# Mutating a nanobody against recombination protein RecR

The target is bacterial recombination protein RecR: MMLPDPIQNAIEALSDLPGIGKRSAERLVFTLLKNETGLSKKIGENLLDLKEQIHRCCVCGNYCESTQTQCPICQNHHRESHIICVVESPLDVIAIEKTHEYRGQYHVLHGVLSPMNRVHIEDLNIKSLFERLNDDITEIILATSGTTESEATALYLHEQLSQKFAGNVSRLSRGIPSGGDLDFLDTGTLTRALLDRRSV

The starting nanobody, numbered sequentially rather than by an antibody scheme: QVQLVESGGGLVQAGGSLRLSCAASRSTTTFIAMGWYRQAPGKQRELVADINIAGYTNYADSVKGRFTIARDNAKNTAYLQMNSLKPEDTAVYYCNALKGPNPGNPLWGQGTQVTVSS

Co-folded model of the target and the binder:
């Protein structure tokens, strides 16, 4: 393809993002070039300093402003301090918070065990989880996803917690999404729902 | 009752180095995180660096490459090595620490003055 280098470089940069293919990146770049409202500049300015303005919370690993040691959730004294919900990423914190049904604390692992991608125990925010545990913590919720790697991560954590934690360890239940047809579900989702079926 | 004691501040010429220490007044406390903030006259207190018990570190962009935070978990002590000091690094430096799994209220030291002359 014979594109000017600046266009080609922008396409390649965007296509490095997960979930953005080359065709999608092409459409985005040409949309930005056609736009006359300054969208390209706004996006560029907000992204340039993003990594300097955001740190990981020293307590839980959630994203917070780089001026703070703790994220807003860890600073909030009204939250229930004896329960920790373990999640894989900061996006999971946002998803659970949107339910408005959880009032405890979080711990963010920043990944899953993945030998294929060379992600090992020491690459995850696991050691600080165990250093947070004391007699005041009574429950750990493992809120991992349903992938094979997420299940392996949850099994590892459960085994380690069984040795080091006297409180209750639980996992999120799995279910079929509301309003969906069974024949459009992927095989893994339907398999898990069948395996986790409950008496009525 | 645990107090944080800072040491190592003082007057230094631009380009010089200082090493700050922050130790607990009693040896029995384990801190999940320790850090350094600074406050120049007329400015808000800003985070300089922090380090959690697992060794994960954060740095303010203005000090990256020049400052290094470390901790000795056995001694409950945090250190801030400050190299290539500039006049704009002049401030009162405060140590803080977070205790326990619900740290909400950090412990603060009294502060130590760092003055960098041009």
């Amino acid at each position: 393809m014979m594109l000017p280098d600046p266009i080609q470089n922008a396409i390649e940069a965007l296509s490095d993002l997960p979930g953005i293919g080359k065709r999608s990146a092409e459409r985005l770049v040409f949309t930005l070039l056609k736009n006359e409202t300054g969208l390209s500049k706004k996006i560029g300015e907000n992204l340039l300093d993003l990594k300097e303005q955001i740190h990981r919370c020293c307590v839980c690993g959630n994203y917070c402003e780089s001026t703070q040691t703790q994220c807003p959730i860890c600073q909030n004294h009204h939250r229930e301090s004896h329960i920790i919900c373990v999640v894989e990423s900061p996006l999971d914190v946002i998803a659970i918070e949107k339910t408005h049904e959880y009032r405890g604390q979080y711990h963010v692992l920043h990944g899953v065990l993945s030998p294929m991608n060379r992600v090992h125990i020491e690459d995850l925010n696991i050691k600080s989880l165990f250093e947070r545990l004391n007699d005041d913590i009574t429950e750990i919720i493992l809120a991992t996803s349903g992938t094979t790697e997420s299940e392996a991560t949850a099994l590892y954590l459960h085994e380690q917690l069984s040795q080091k934690f006297a409180g209750n360890v639980s996992r999120l239940s799995r279910g079929i999404p509301s309003g969906g047809d069974l024949d459009f579900l992927d095989t893994g989702t339907l398999t898990r729902a069948l395996l986790d079926r409950r008496s009525v | 009752q645990v107090q944080l004691v800072e040491s190592g501040g003082g007057l230094v010429q631009a380009g010089g180095s200082l090493r700050l220490s922050c130790a607990a007044s009693r040896s029995t406390t384990t801190f999940i995180a320790m850090g350094w903030y600074r406050q120049a006259p007329g400015k808000q207190r800003e985070l300089v660096a922090d380090i959690n018990i697992a060794g994960y570190t954060n740095y303010a962009d203005s000090v990256k490459g020049r400052f290094t935070i470390a901790r000795d978990n056995a001694k409950n002590t945090a250190y801030l090595q400050m190299n290539s000091l500039k006049p704009e690094d002049t401030a009162v430096y405060y140590c803080n620490a977070l205790k326990g799994p619900n740290p909400g209220n950090p412990l603060w030291g009294q502060g130590t003055q760092v003055t960098v002359s041009s």

All structures and effects on binding here are a model's predictions, and none has been measured.

## Histidine in place of Asn58

With histidine in place of the binder's Asn58, predicted affinity turns out far lower than for the starting design, our first template. In CDR2, the asparagine rests against target His55 and hydrogen-bonds to the backbone of target Arg56. The mutant has no reliable pose, so I can only infer that a bulkier ring fails to reproduce the amide's fit.

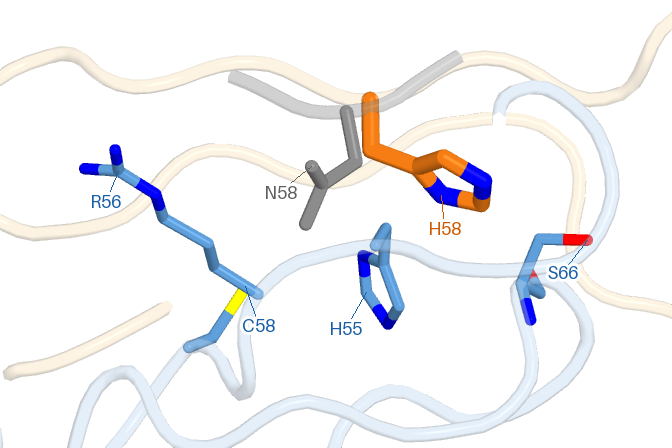
Histidine in place of Asn58 near target His55, Arg56, Cys58 and Ser66, with the old side chain gray, the new one orange and target residues blue. Here and below, any dashes link polar atoms that lie close in one sampled model; the description keeps to bonds found in a majority of the models.

## Isoleucine in place of Leu98

In the modelled complex, the mutant with isoleucine in place of Leu98 binds more favorably than the template. Either side chain at this CDR3 position lies against target Gln70. Elsewhere, binder Asn58 gains a hydrogen bond to target His55, and binder Pro103 meets target Cys74. Branching closer to the backbone may seat the loop differently. This mutant becomes the template.

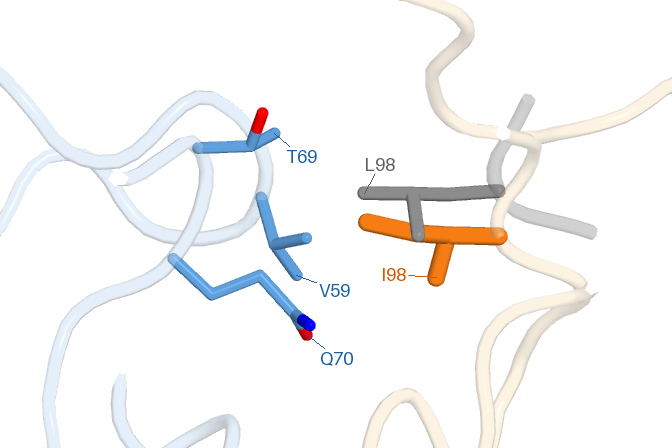
Isoleucine in place of Leu98, with target Val59, Thr69 and Gln70.

## Histidine in place of Asn58, alongside Ile98

When histidine goes in place of Asn58 on the new template, predicted binding drops sharply. The asparagine being removed now hydrogen-bonds to both target His55 and the backbone of target Arg56. Again the mutant cannot be placed with confidence, so Ile98 does not make this mutation tolerable.

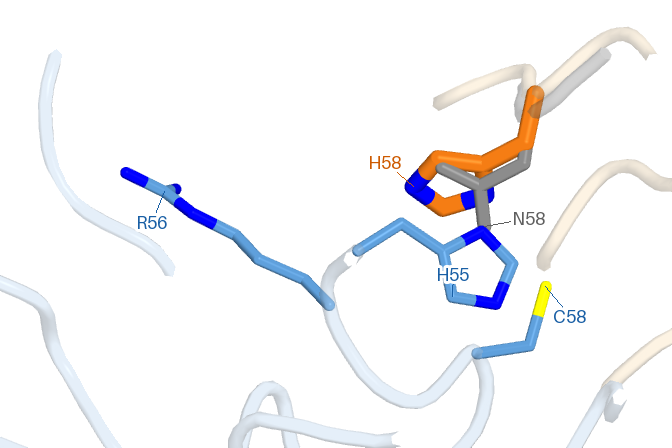
Histidine in place of Asn58, with target His55, Arg56 and Cys58.

## Glutamate in place of Pro103

Carrying glutamate in place of Pro103, the binder is predicted to bind less well than the template. This CDR3 proline nestles against target Val59 and Cys74, whereas glutamate finds no lasting partner. Binder Asn102 gains a hydrogen bond to target Ser81, but binder Pro101 loses touch with target Asn134. The ring probably supplies both nonpolar surface and loop stiffness, and it stays.

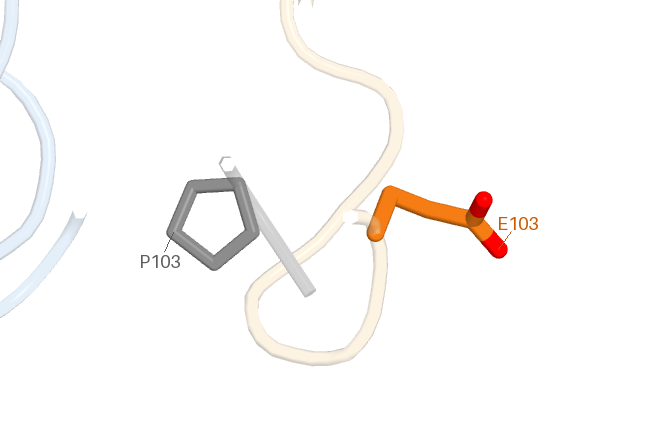
Glutamate in place of Pro103, with the old binder laid onto the new pose and no target residue close enough to draw.

## Glutamine in place of Ala54

Glutamine in place of Ala54 leads to a loss of predicted affinity. The CDR2 alanine sits against target Lys127 and Ser128. Glutamine reaches further, hydrogen-bonding to the target backbone at Leu124, Ile126, Lys127 and Ser128.

However, binder Asn52 loses its bond to the backbone of target Cys58, and binder Asn58 loses its bond to target His55. My reading is that accommodating the larger polar group disturbs the rest of CDR2, so the new bonds bring no net benefit.

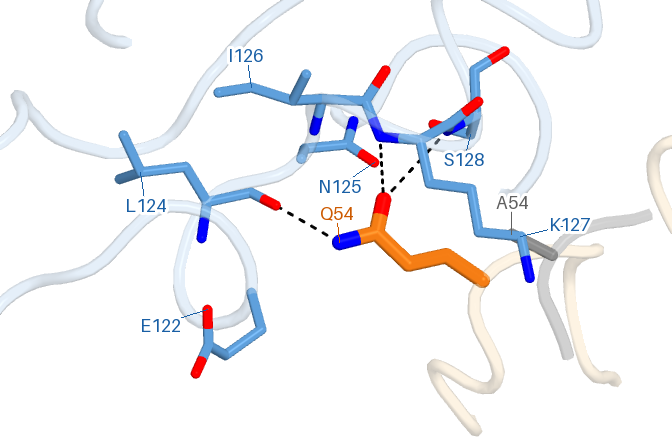
Glutamine in place of Ala54, with target Glu122 and Leu124 through Ser128.

## Arginine in place of Gly100

Computed affinity comes out higher with arginine in place of Gly100. Glycine at this CDR3 position only grazes target Asn134, while arginine lies against both target Arg132 and Asn134. Binder Gly104 also gains a backbone-to-backbone hydrogen bond with target Cys74, although binder Pro101 lets go of target Asn134.

Two neighboring arginines might be expected to repel, but their long side chains also offer plenty of packing surface, which may matter more here. Arg100 joins Ile98 in the template.

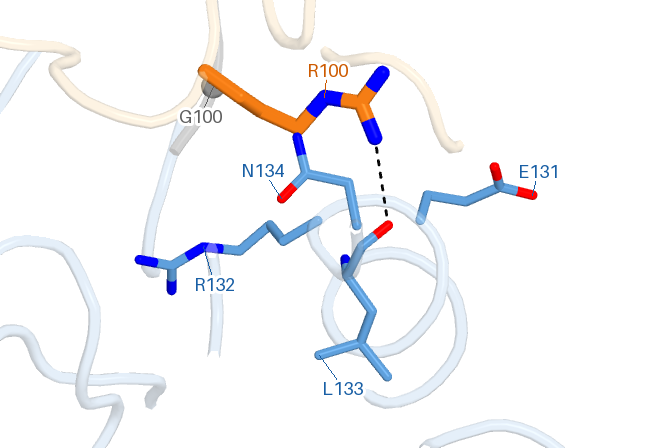
Arginine in place of Gly100, with target Glu131, Arg132, Leu133 and Asn134.

## Aspartate in place of Ala54

Modelled with the target, the mutant with aspartate in place of Ala54 binds far less favorably than the template. Aspartate keeps the contact with target Lys127 and hydrogen-bonds to target Ser128. Meanwhile, binder Asp50 and Pro103 part from target Thr69 and Cys74, respectively.

As with glutamine, binder Asn52 loses its bond to the backbone of target Cys58. Partly burying a charge may add a further cost. Alanine stays.

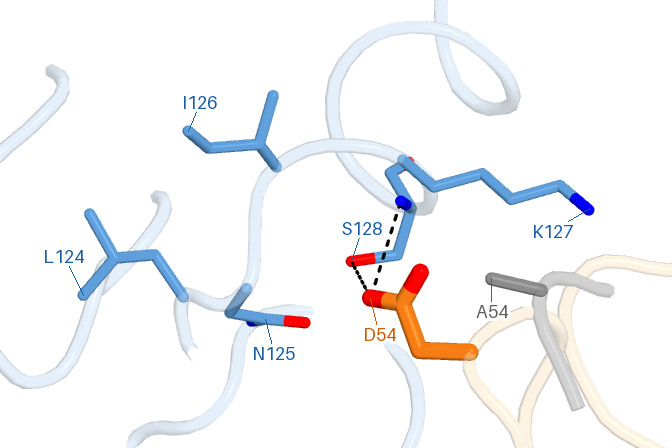
Aspartate in place of Ala54, with target Leu124 through Ser128.

## Glycine in place of Pro106

With glycine in place of Pro106, predicted binding stays about where it is. This CDR3 proline only brushes target Gln70, and glycine makes no consistent contact, which suggests a peripheral position. Binder Ile98 and Pro103 lose contact with target Val59, and binder Asn58 loses its bond to target His55. The contacts do not explain why those losses cost so little. The template keeps proline.

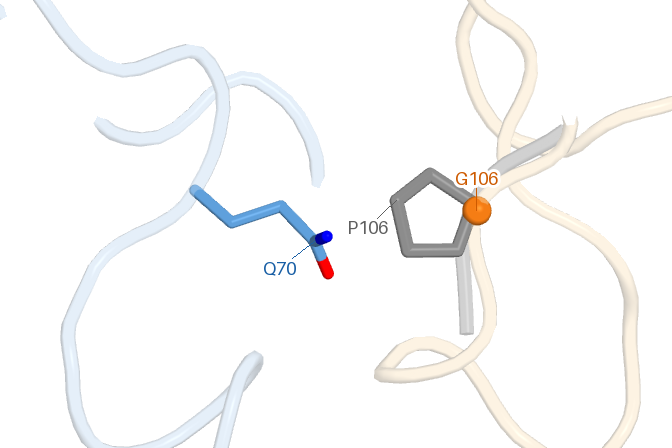
Glycine in place of Pro106, with target Gln70.

## Glutamate in place of Asp50

Given glutamate in place of Asp50, the binder is severely impaired in predicted binding. The CDR2 aspartate sits against target Cys58 and Thr69, and the mutant yields no dependable pose. The charge is the same and the side chain is just one methylene longer, so crowding is a plausible cause.

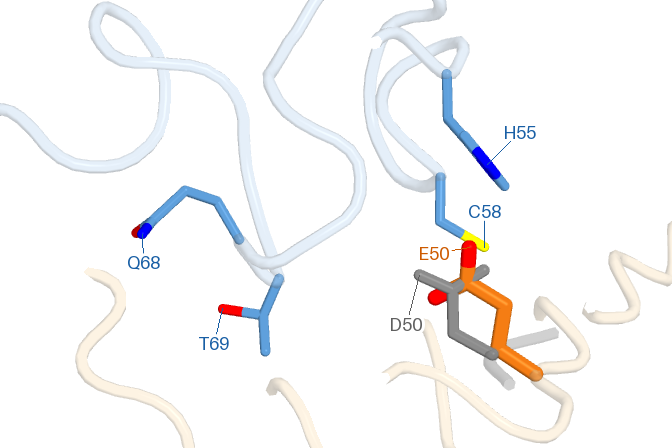
Glutamate in place of Asp50, with target His55, Cys58, Gln68 and Thr69.

## Glutamate in place of Gly104

Glutamate in place of Gly104 brings a large loss of predicted affinity. This CDR3 residue gives up its backbone hydrogen bond with target Cys74 and leans on target His77 instead. Glycine allows close approach and unusual backbone angles, either of which may be needed for that bond.

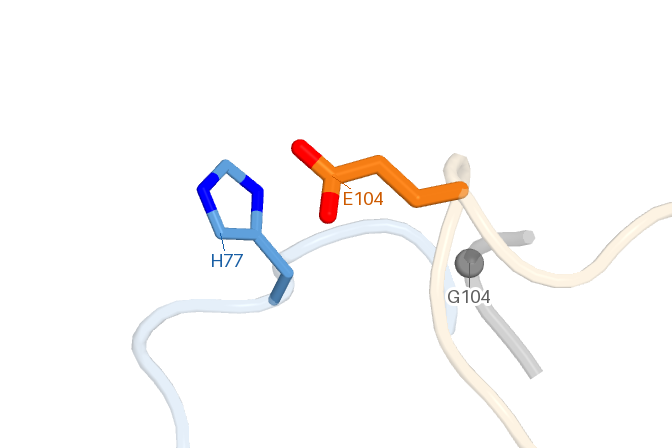
Glutamate in place of Gly104 near target His77, with the old binder laid onto the new pose.

## Arginine in place of Asp50

Predicted affinity ends up far lower with arginine in place of Asp50. Where aspartate fits against target Cys58 and Thr69, arginine leaves the model without a convincing complex. Longer side chains of both charges now fare badly, which points more toward size than electrostatics.

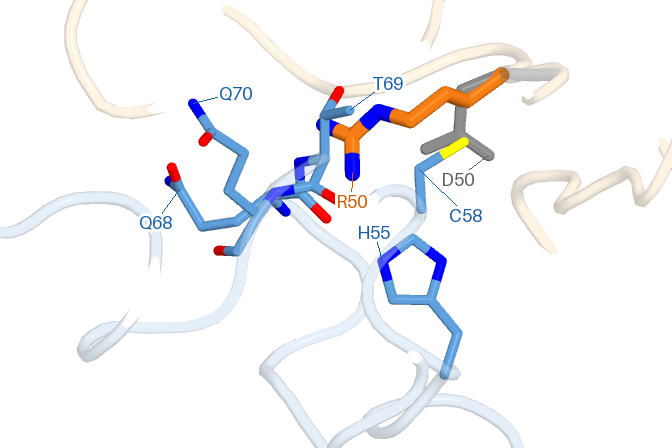
Arginine in place of Asp50, laid onto the template's pose, with target His55, Cys58 and Gln68 through Gln70.

## Glycine in place of Asp50

In the computed complex, the mutant with glycine in place of Asp50 binds more favorably than the template. Glycine loses the contact with target Thr69 and hardly reaches target Cys58, but other residues gain packing. Binder framework residues Tyr37 and Leu47 settle against target Thr69 and Gln68, respectively, and CDR1 Ile32 meets target Arg132.

Removing the side chain probably lets the surrounding surfaces close up, which fits the glutamate and arginine results. Gly50 is carried forward with Ile98 and Arg100.

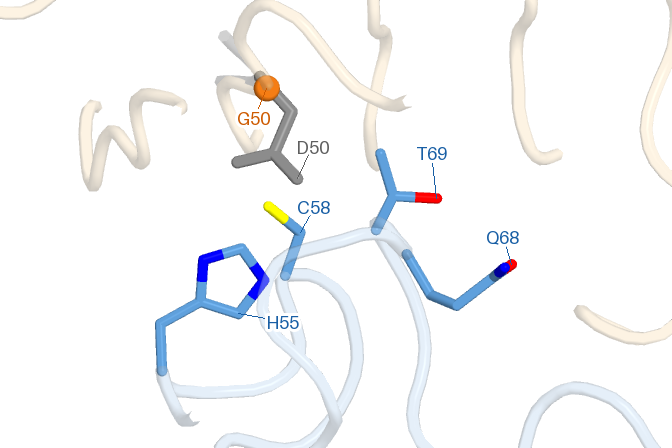
Glycine in place of Asp50, with target His55, Cys58, Gln68 and Thr69.

## Lysine in place of Tyr56

Put lysine in place of Tyr56, and predicted binding falls steeply. The CDR2 tyrosine lies against target Arg56 and Cys58 and hydrogen-bonds to that arginine's backbone. The mutant has no trustworthy pose. Likely problems are the loss of a broad aromatic face and a new positive charge beside target Arg56.

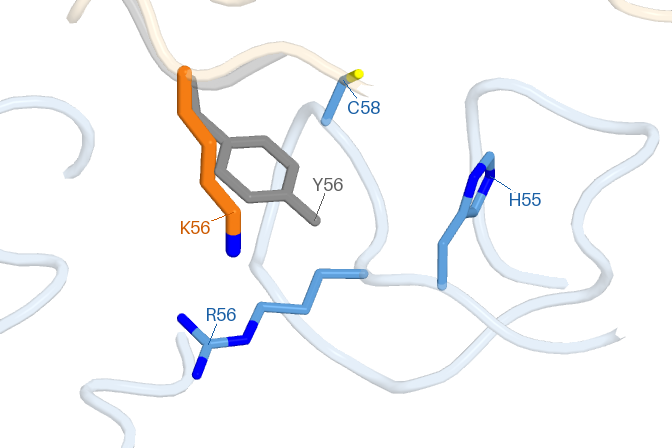
Lysine in place of Tyr56, laid onto the template's pose, with target His55, Arg56 and Cys58.

## Aspartate in place of Ala54, alongside Gly50

Carrying aspartate in place of Ala54, the binder is again predicted to be much weaker than its template. Alanine still rests on target Lys127 and Ser128, and this time the mutant cannot be positioned reliably. Whatever room Gly50 creates does not seem to help here.

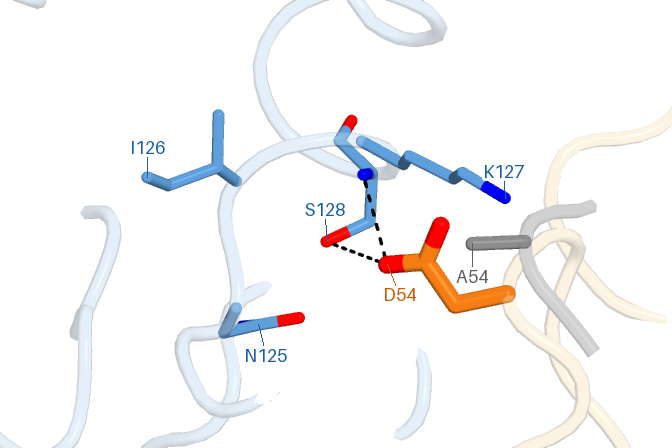
Aspartate in place of Ala54, with target Asn125 through Ser128.

## Glycine in place of Arg100

Restoring glycine in place of Arg100 gives a large loss of predicted affinity. In this template, arginine contacts target Arg132 and Asn134 and also hydrogen-bonds to the backbone of target Glu131 and Leu133. Glycine merely skims target Asn134.

Binder Ile32 and Leu47 also separate from target Arg132 and Gln68, and binder Tyr56 loses its bond to target Arg56. The reversion supports Arg100 as an anchor, and it stays.

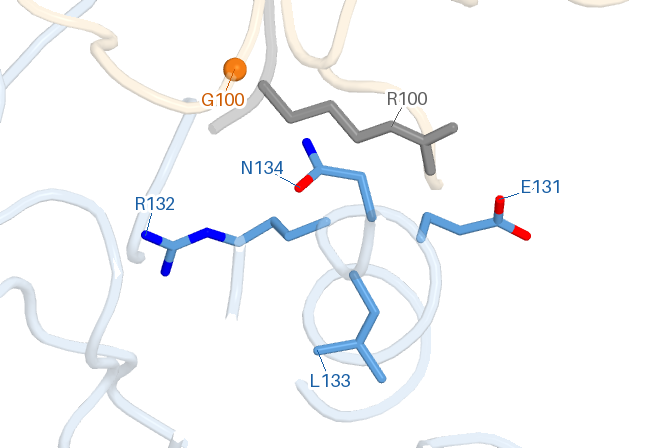
Glycine in place of Arg100, with target Glu131 through Asn134.

## Leucine in place of Asn105

With leucine in place of Asn105, predicted affinity turns out far lower. The CDR3 asparagine only lightly touches target His77, while leucine makes fuller contact with it. Yet binder Ile32, Leu47 and Tyr56 lose the same interactions as in the Arg100 reversion. Accommodating leucine may shift the binder enough to loosen distant contacts, so asparagine is retained.

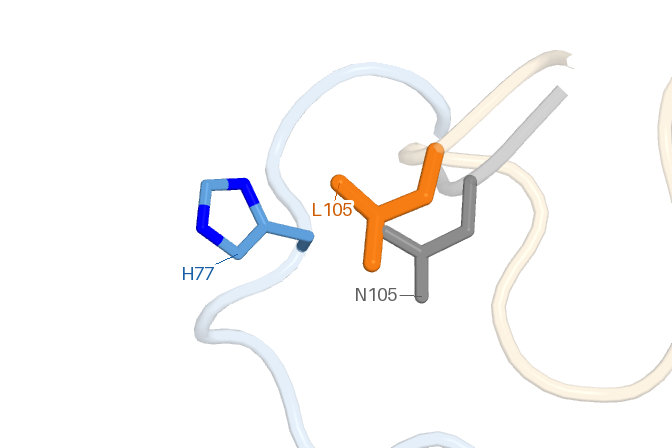
Leucine in place of Asn105, with target His77.

## The final design: Gly50, Ile98 and Arg100

The best design has glycine in place of Asp50, isoleucine in place of Leu98 and arginine in place of Gly100. It is predicted to bind far better than the start, with moderate confidence in the modelled interface.

Its sequence is: QVQLVESGGGLVQAGGSLRLSCAASRSTTTFIAMGWYRQAPGKQRELVAGINIAGYTNYADSVKGRFTIARDNAKNTAYLQMNSLKPEDTAVYYCNAIKRPNPGNPLWGQGTQVTVSS

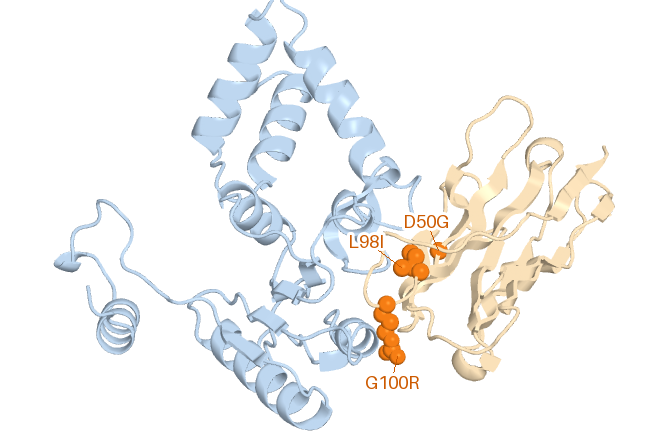
The final complex, with the target pale blue, the binder pale orange and the side chains that differ from the start as orange spheres.

## What RecR wants from a binder

In the binder's CDR2, the predictions favor aromatic Tyr56 and the compact amide of Asn58 against target His55 to Cys58. They also favor very small residues at two positions: glycine at 50, and alanine at 54 facing target Lys127 and Ser128. Binder Asn52 and framework Tyr37 and Leu47 add hydrogen bonds to the target backbone, though no mutation tests them.

In CDR3, the predictions favor branched, nonpolar Ile98 against target Val59 and Gln70, and long, hydrogen-bond-donating Arg100 along target Glu131 to Asn134. Near target Cys74, they favor the ring of Pro103 followed by Gly104.

They argue against longer charged residues at binder position 50, larger polar ones at 54, lysine at 56, histidine at 58, glycine at 100, glutamate at 103 or 104, and leucine at 105. Judge each mutation across the whole interface, since predicted binding here can fall when a residue gains contacts and rise when it gives them up.